Scientist: A phenylalanine on the target's first helix lies amid a hydrophobic patch that extends onto nearby strands. The target is a PAS domain-containing protein from Bacillaceae, and the binder is a helical miniprotein of 65 residues.

The target sequence is: MLNRLDLFFQLFNNMTDLVYLTKVNSDKTFSYVLLNKPAKDLYGLTNESFGKPIEVVLPINAYQIIKGKYEEAMEKKKPIVYEDRVSVSTQSQNGSENKEIIYCESTITPVFNHDGECTHLLAIVRNLTEQREKEKEIQRMKGTAISFYNQFDIKEKNTI

The starting binder is: MREILELIDKILEILIARLEYDAKRSGGGFFNPSDRNALRQLRQLRREILRDDSSDSSFERRRRR

This is the structural model for those sequences.
């Protein structure tokens, strides 16, 4: 049994995808209970973040988006998939801050107990930035400029 | 302990389902060869965990009847 748990955590932490396990609290707030290494590294989250509502752990804009997606998955009672752009800050040698855009695809799966109550949500986040850059280069070489993000952004603005 | 194993099994189920969904979208191939290997390893681990737990489940079911 302990060898099985060790193997699980080795696989879990060595995945490229970011994995977040979130508990649904009795007061309908959400708390992180398990994150793999890539997930911890992205936001600089520490063990001190566990047990706290994600409202106080995350930046307000990120919290509002994530809360809405968790609630959608809970309402639909099935996995949801969405794409997002995440701005990540990096620092240069002299302390200057650089911002990078990371394109992500997120899958959120609600977990239910025997009574049909949603107790947890598992979020799996995949960084698509390299894949999208390769796709853009291939389309440019074919003489066709297809910008899925521009079409998606235009659609999103037009559907408000 | 049992609650932890049940949660790990659920996590494995979801990770496996995500990789299977990715493969289906790609026509049975993976964008990333490491995903194929990860799926194989996660499936194997889940089978081993479920085999151990089924022994306990059989004992538990017998006591309930």
């Amino acid at each position: 049994m302990l060898n099985r748990l060790d193997l699980f955590f080795q696989l879990f932490n060595n995945m490229t995808d970011l994995v977040y396990l979130t508990k649904v609290n009795s007061d309908k707030t959400f708390s992180y209970v398990l994150l793999n290494k890539p997930a911890k590294d992205l936001y600089g989250l520490t063990n001190e973040s566990f047990g706290k509502p994600i409202e106080v752990v995350l930046p307000i804009n990120a919290y509002q988006i994530i809360k809405g997606k968790y609630e959608e998955a809970m309402e639909k009672k099935k996995p949801i998939v969405y794409e997002d752009r995440v701005s990540v800050s990096t620092q240069s040698q002299n302390g200057s801050e650089n911002k990078e855009i990371i394109y992500c695809e997120s899958t959120i799966t609600p977990v239910f107990n025997h009574d049909g109550e949603c107790t947890h949500l598992l979020a799996i986040v995949r960084n698509l930035t390299e894949q999208r850059e390769k796709e853009k280069e291939i389309q440019r070489m074919k003489g066709t400029a297809i910008s899925f993000y521009n079409q998606f952004d235009i659609k999103e603005k037009n559907t408000i | 302990m049992r609650e932890i194993l049940e949660l790990i099994d659920k996590i494995l189920e979801i990770l496996i389902a995500r990789l299977e969904y990715d493969a289906k979208r790609s026509g049975g191939g993976f964008f990333n060869p490491s995903d194929r290997n990860a799926l194989r390893q996660l499936r194997q681990l889940r089978r081993e965990i479920l085999r151990d737990d089924s022994s306990d489940s059989s004992f538990e079911r017998r006591r309930r009847r």

How do they meet?

Colleague: All structures and binding effects here are computed, with no binder made or tested. That phenylalanine is target F8, touched by binder I8, I11 and L12 on helix 1 and L45 on helix 2. Further along helix 1, charged side chains meet target E105 and R126.

Scientist: What does mutating the binder with L7A/L12F do?

Colleague: The modelled interface deteriorates sharply. These helix 1 leucines rest against target L21 and F8, respectively, and the mutant cannot be placed reliably. Alanine may leave a gap or phenylalanine may crowd its neighbor, but the effects cannot be separated.

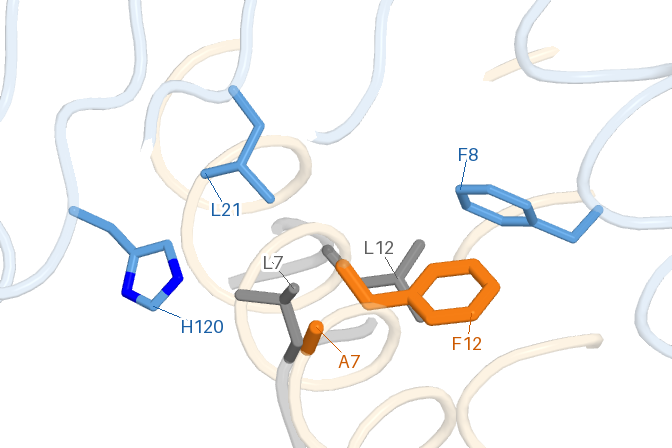
Binder L7A/L12F beside target F8, L21 and H120, with old side chains gray, new ones orange and target residues blue. Here and below, any dashes link polar atoms that lie close in one sampled model; only those that persist from model to model count as bonds in the text.

Scientist: And L5F/R25Y on the starting design?

Colleague: That is expected to be a weaker binder. On helix 1, F5 touches target M1 as leucine does, but Y25 gives up arginine's salt bridge to target E105. Binder D35 also loses its bridge to target R126, so lost charge pairing is a plausible cause.

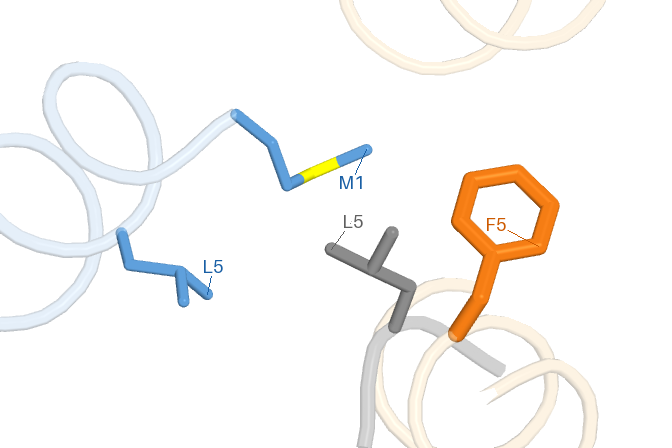
Binder L5F beside target M1 and L5.

Scientist: What about E48Q/I49K?

Colleague: The modelled interface improves, making this the best design so far. Q48 on helix 2 stays against target R4 without the salt bridge, while K49 in the following loop lies along that arginine, which isoleucine only grazes. Lost attraction hardly explains a gain, but new contacts elsewhere might: binder K10 hydrogen-bonds to the backbone of target F112, and binder I11 reaches target L21.

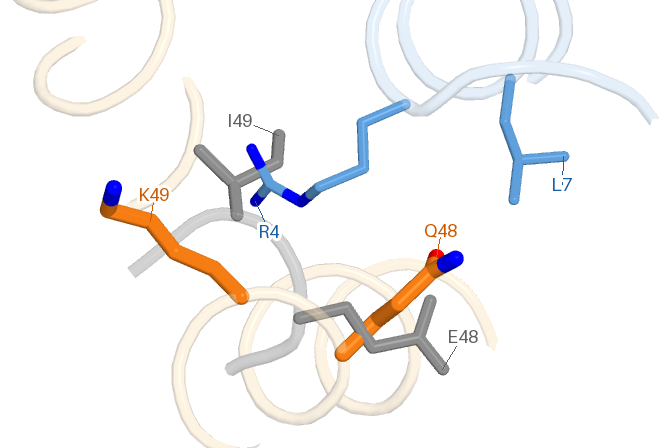
Binder E48Q/I49K near target R4 and L7.

Scientist: Building on that, what comes of L12F/S26P/K49E?

Colleague: A much weaker binder is expected, although E49 adds a salt bridge to target R4 and binder F12 still meets target F8. Position 26 has no lasting contact either way, but proline could distort the end of helix 1. Binder R18 stops packing against target T107, and binder D35 loses its bridge to target R126.

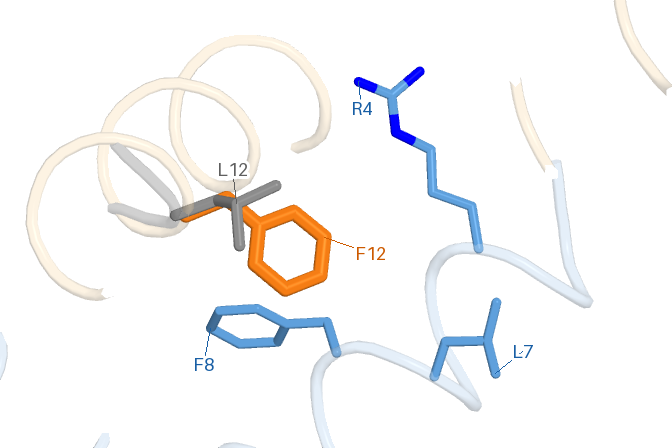
Binder L12F with target R4, L7 and F8.

Scientist: How does L5V/R18H compare?

Colleague: The modelled interface holds about level, and neither mutation is kept. Valine loses a marginal touch on target L5. Histidine, also on helix 1, gives up arginine's bonds to target E105 and T107, but stays against target I124 and hydrogen-bonds to target D17, which may compensate.

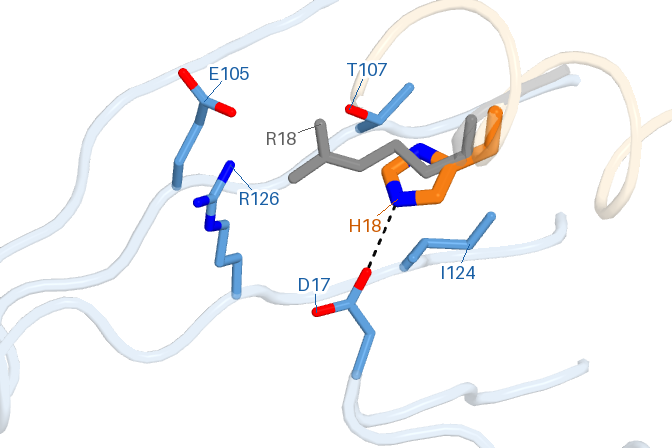
Binder R18H among target D17, E105, T107, I124 and R126.

Scientist: Suppose the mutations are R18M/D22W.

Colleague: The modelled interface deteriorates badly, leaving no trustworthy pose. Binder R18 and D22 form salt bridges with target E105 and R126, respectively. Making both hydrophobic probably leaves this polar edge of the site without suitable partners.

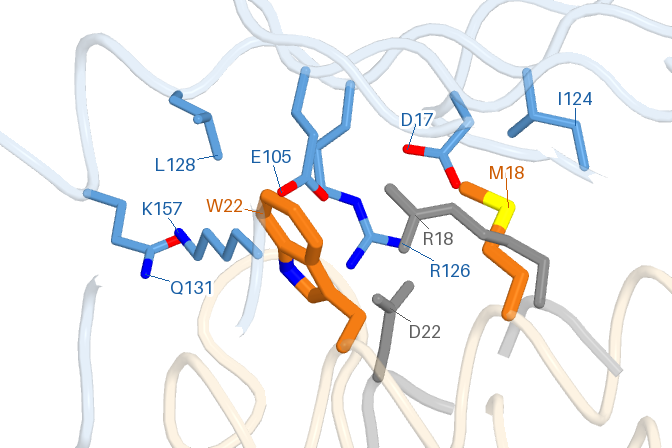
Binder R18M/D22W, overlaid on the earlier design's pose, near target D17, E105, I124 and R126.

Scientist: What happens with I8F/K10Y/L45I?

Colleague: This design is expected to bind more weakly. The new ring at position 8 keeps target L5 and F8 but loses target F9. Y10 retains target V111 without lysine's hydrogen bond to target F112, and I45 keeps its packing but drops a backbone hydrogen bond to target R4. Binder I11 also leaves target L21 and L122, suggesting that helix 1 sits less snugly on the strands.

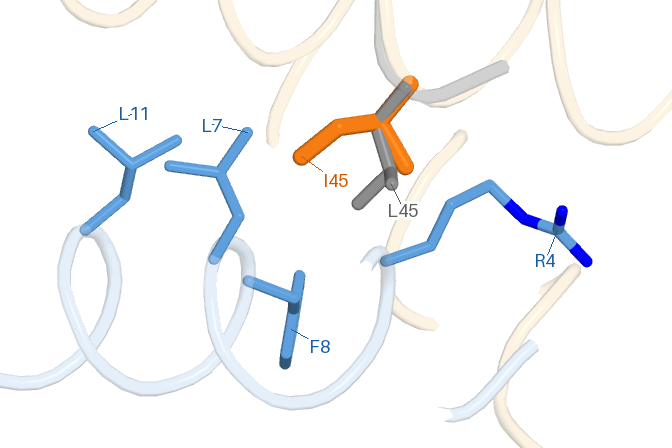
Binder L45I beside target R4, L7, F8 and L11.

Scientist: And I11V/R18K/L42F?

Colleague: A stronger binder is expected, and all three carry forward. On helix 2, L42 touches only target L11, whereas F42 spans target F8, L11 and M15. V11 keeps isoleucine's partners, and K18 still lies against target T107 and I124, though without arginine's salt bridge and hydrogen bond. The ring's wider hydrophobic coverage may drive the gain, but it is not tested alone.

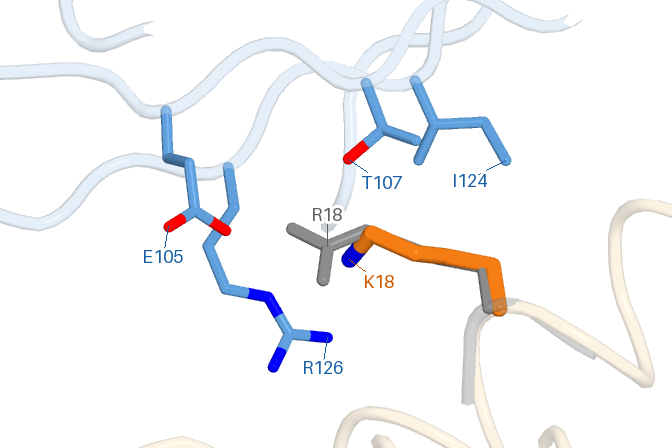
Binder R18K with target E105, T107, I124 and R126.

Scientist: Where does I8V/Y21E/S57K leave things?

Colleague: Predicted binding is essentially unchanged, so the best design so far stands. The smaller V8 still reaches target L5 and F8. Binder positions 21, on helix 1, and 57, on helix 3, make no consistent contact before or after.

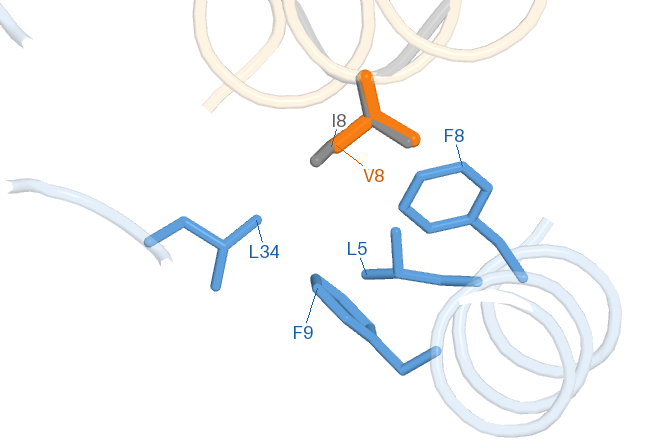
Binder I8V near target L5, F8, F9 and L34.

Scientist: What is the effect of D22E/F42Y?

Colleague: The modelled interface deteriorates, and the binder shifts. E22 preserves the salt bridge to target R126, but Y42 leaves target F8, L11 and M15 for target L7 and a backbone hydrogen bond to target Q10. Tyrosine's hydroxyl may be costly to bury in the patch that phenylalanine occupies.

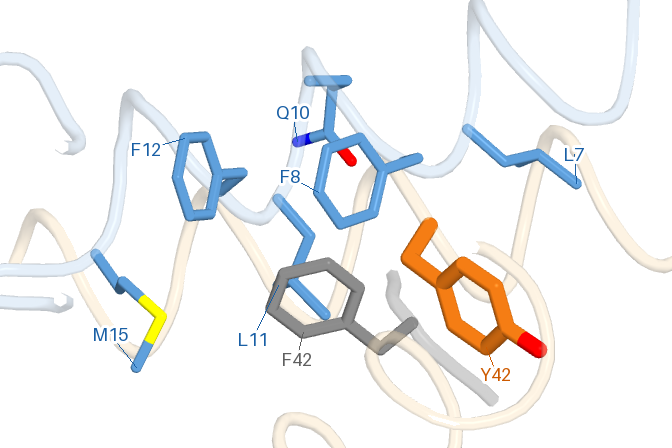
Binder F42Y with target L7, F8, Q10, L11 and M15.

Scientist: How about L7D/I8M/F42Y?

Colleague: Expect a far weaker binder, in an altered pose. D7 keeps target L21 but loses target H120, M8 adds target R4, and Y42 retains only target L11. A carboxylate against leucine and a hydroxyl near the hydrophobic patch could both be penalized for shedding water.

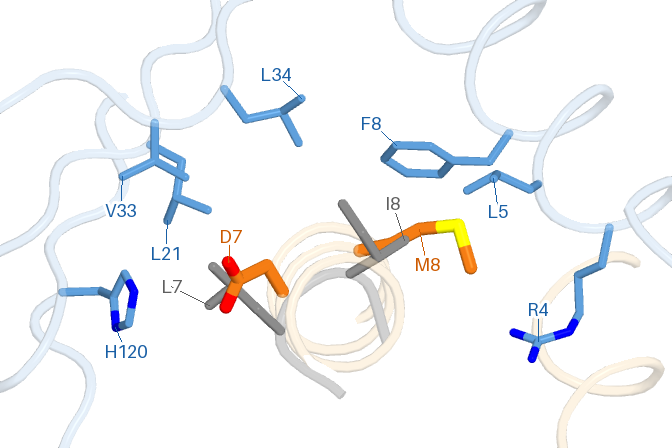
Binder L7D/I8M near target R4, L5, F8, L21 and H120.

Scientist: What does L12M/Q41F/K49Y give?

Colleague: A large deterioration of the modelled interface. The original residues touch target F8, L11 and R4, respectively, all on one helix. The replacements might crowd that helix, but without a dependable pose the contacts cannot settle it.

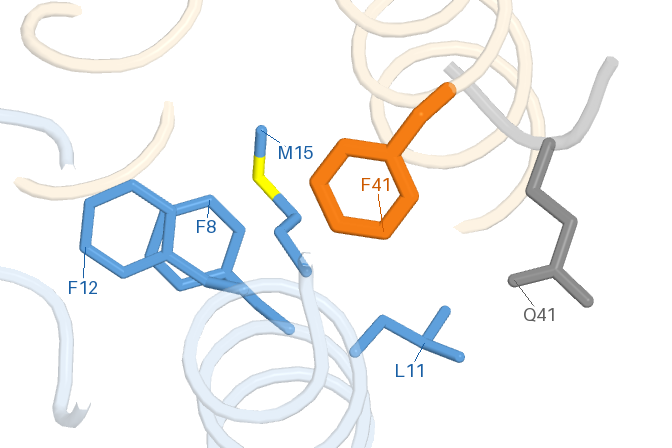
Binder Q41F beside target F8, L11, F12 and M15.

Scientist: And I8V/D22K/F31I?

Colleague: Binding is predicted to weaken. V8 keeps its partners, K22 trades a salt bridge with target R126 for one with target D17, and loop position 31 has no stable contact either way. Binder F30 and D35 also lose their bonds to target R126, which may contribute, though no single mutation can be blamed.

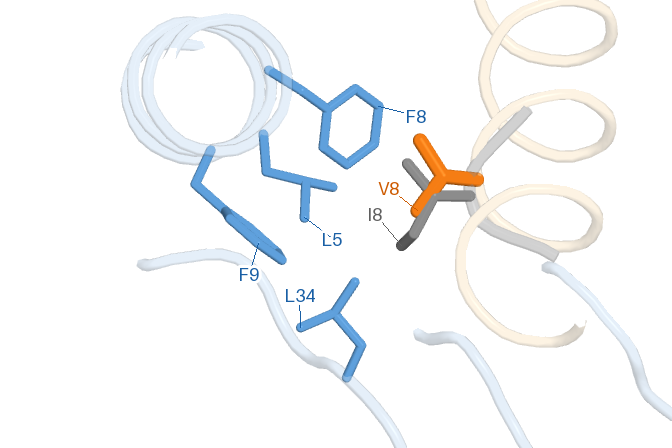
Binder I8V with target L5, F8, F9 and L34.

Scientist: How does V11T/S34E/Q48E fare?

Colleague: The modelled interface is about as good as before, and the mutations are not adopted. T11 keeps target F8 and L122 but loses target L21. On helix 2, E34 loses serine's hydrogen bond to target T16, and E48 only brushes target R4. Threonine's resemblance to valine in shape may soften the change.

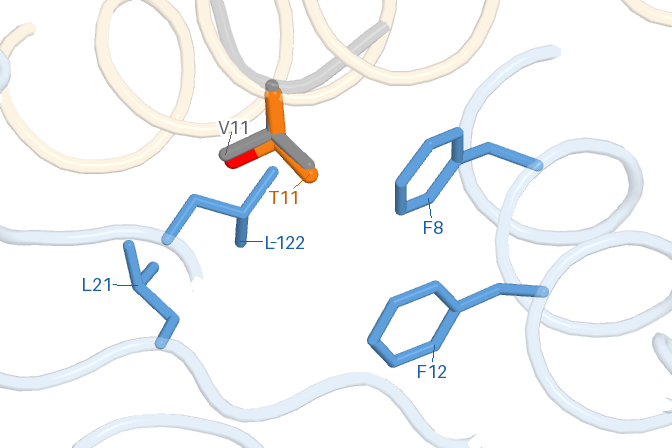
Binder V11T among target F8, F12, L21 and L122.

Scientist: What follows from F30L/F42S?

Colleague: The modelled interface deteriorates greatly. In the binder's loop, F30 lies against target L128 and makes a backbone hydrogen bond to target R126, while L30 does neither. S42 loses target F8, L11 and M15, presumably being too short and polar to cover them. Either loss could matter.

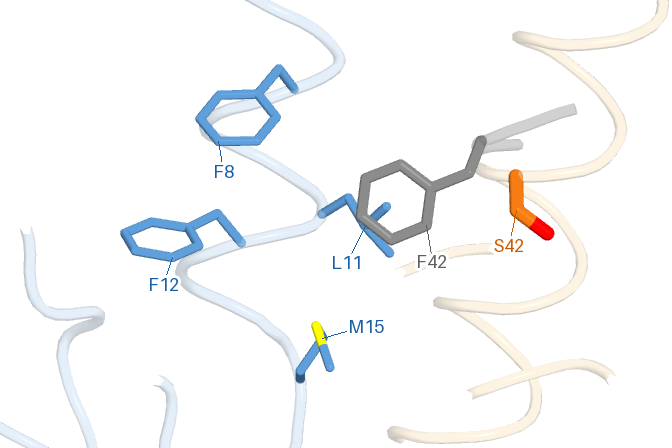
Binder F42S beside target F8, L11, F12 and M15.

Scientist: What about M1S/D22K/Q44V?

Colleague: It is expected to be a stronger binder and becomes the best design so far. Binder positions 1 and 44 have no lasting contacts before or after. D22 pairs with target R126 but sits near the acidic target D17 and E105, whereas K22 bridges to that D17 and hydrogen-bonds to target T16. Binder L15 and L19 also gain target F12 and M15, respectively. Better charge matching may help, but D22K also appears in the predicted weaker I8V/D22K/F31I, so its company seems to matter.

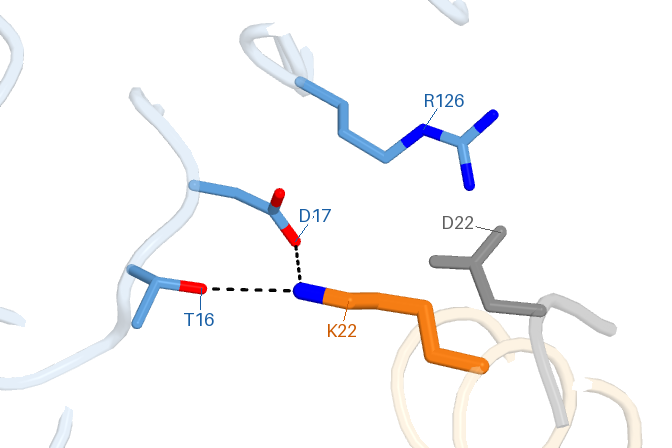
Binder D22K with target T16, D17 and R126.

Scientist: From there, what does A38V/Q41S/L50Q do?

Colleague: Expected binding hardly moves, so these are left behind. On helix 2, V38 rests against target L11 and N14, where alanine only skims the surface, and S41 keeps target L11. Loop position 50 remains without a regular partner. The added packing brings no evident benefit.

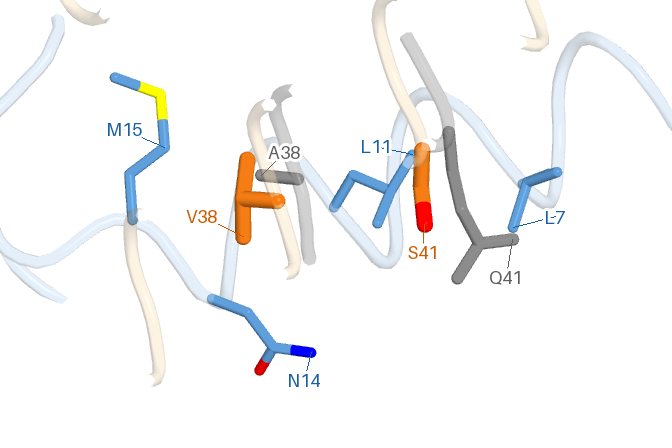
Binder A38V/Q41S near target L7, L11, N14 and M15.

Scientist: And L19A/N37R/F42I?

Colleague: The prediction is a much weaker binder, with no reliable placement. Binder L19 and F42 both cover target M15, and F42 also covers target F8 and L11, so shrinking both probably strips away hydrophobic packing. Binder N37 scarcely reaches target L11, and arginine's part is unclear.

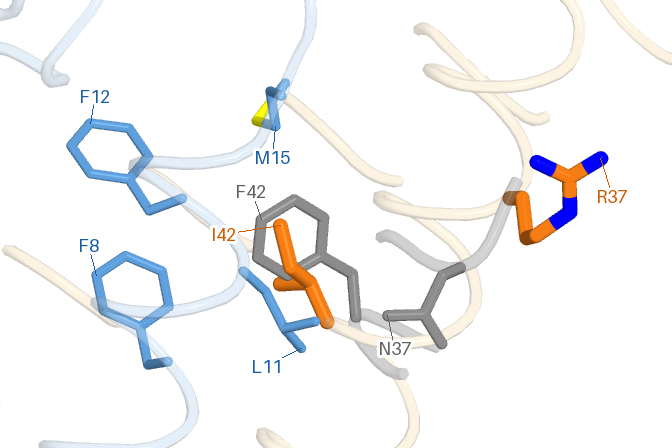
Binder N37R/F42I with target F8, L11, F12 and M15.

Scientist: What happens with K10R/K18G/Q48R?

Colleague: The modelled interface deteriorates steeply, and the binder moves. R10 exchanges target V111 and F112 for a hydrogen bond to target T119. G18 loses lysine's bonds to target E105 and T107 and only grazes target L122 and I124, while position 48 remains marginal against target R4. Glycine may also loosen helix 1.

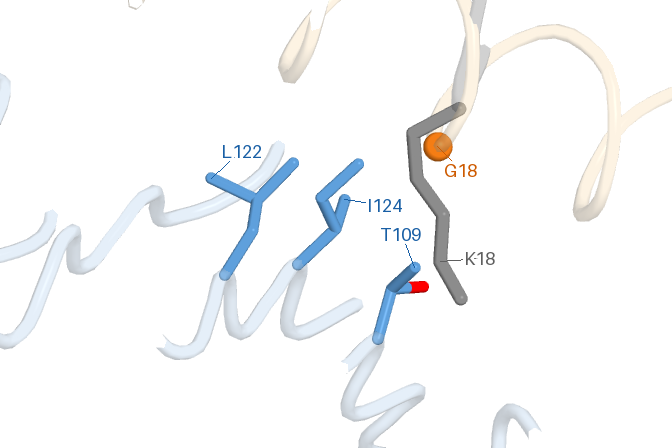
Binder K18G near target T109, L122 and I124, with the old binder overlaid on the new pose.

Scientist: Which design is best overall?

Colleague: The one carrying M1S/I11V/R18K/D22K/L42F/Q44V/E48Q/I49K. It is expected to be a far stronger binder than the start, and its interface is modelled with confidence.

Its sequence is: SREILELIDKVLEILIAKLEYKAKRSGGGFFNPSDRNALRQFRVLRRQKLRDDSSDSSFERRRRR

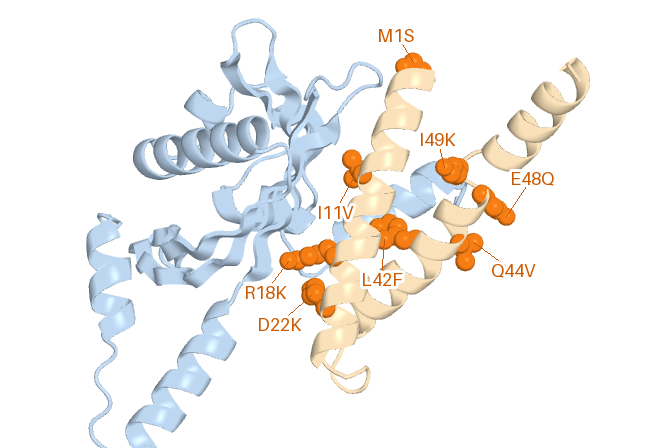
The whole final complex, with the target pale blue, the binder pale orange and side chains that differ from the start as orange spheres.

Scientist: So what does this target want from a binder?

Colleague: The predictions favor two helices sharing the hydrophobic patch. Aliphatic binder residues I8, L12, L15 and L45 surround target F8, while binder L7, V11 and I14 cover the strands around target L21 and L122. Phenylalanine is favored at binder position 42, spanning target F8, L11 and M15, with binder L19 also on that methionine. Valine appears tolerable at binder position 8, as does threonine at 11.

At the rim, they favor polar partners: binder K10 for the backbone of target F112, binder K18 for target E105 and T107, binder K22 for target T16 and D17, and binder D35 for target T16. Arginine or histidine also seems workable at 18, and the value of K22 appears to depend on context.

They disfavor designs with tyrosine or smaller side chains in place of binder F42, phenylalanine or methionine at 12, alanine or aspartate at 7, or no polar side chain at 18. Because every design changes several residues together, these are patterns across combinations, and each mutation's own share remains uncertain.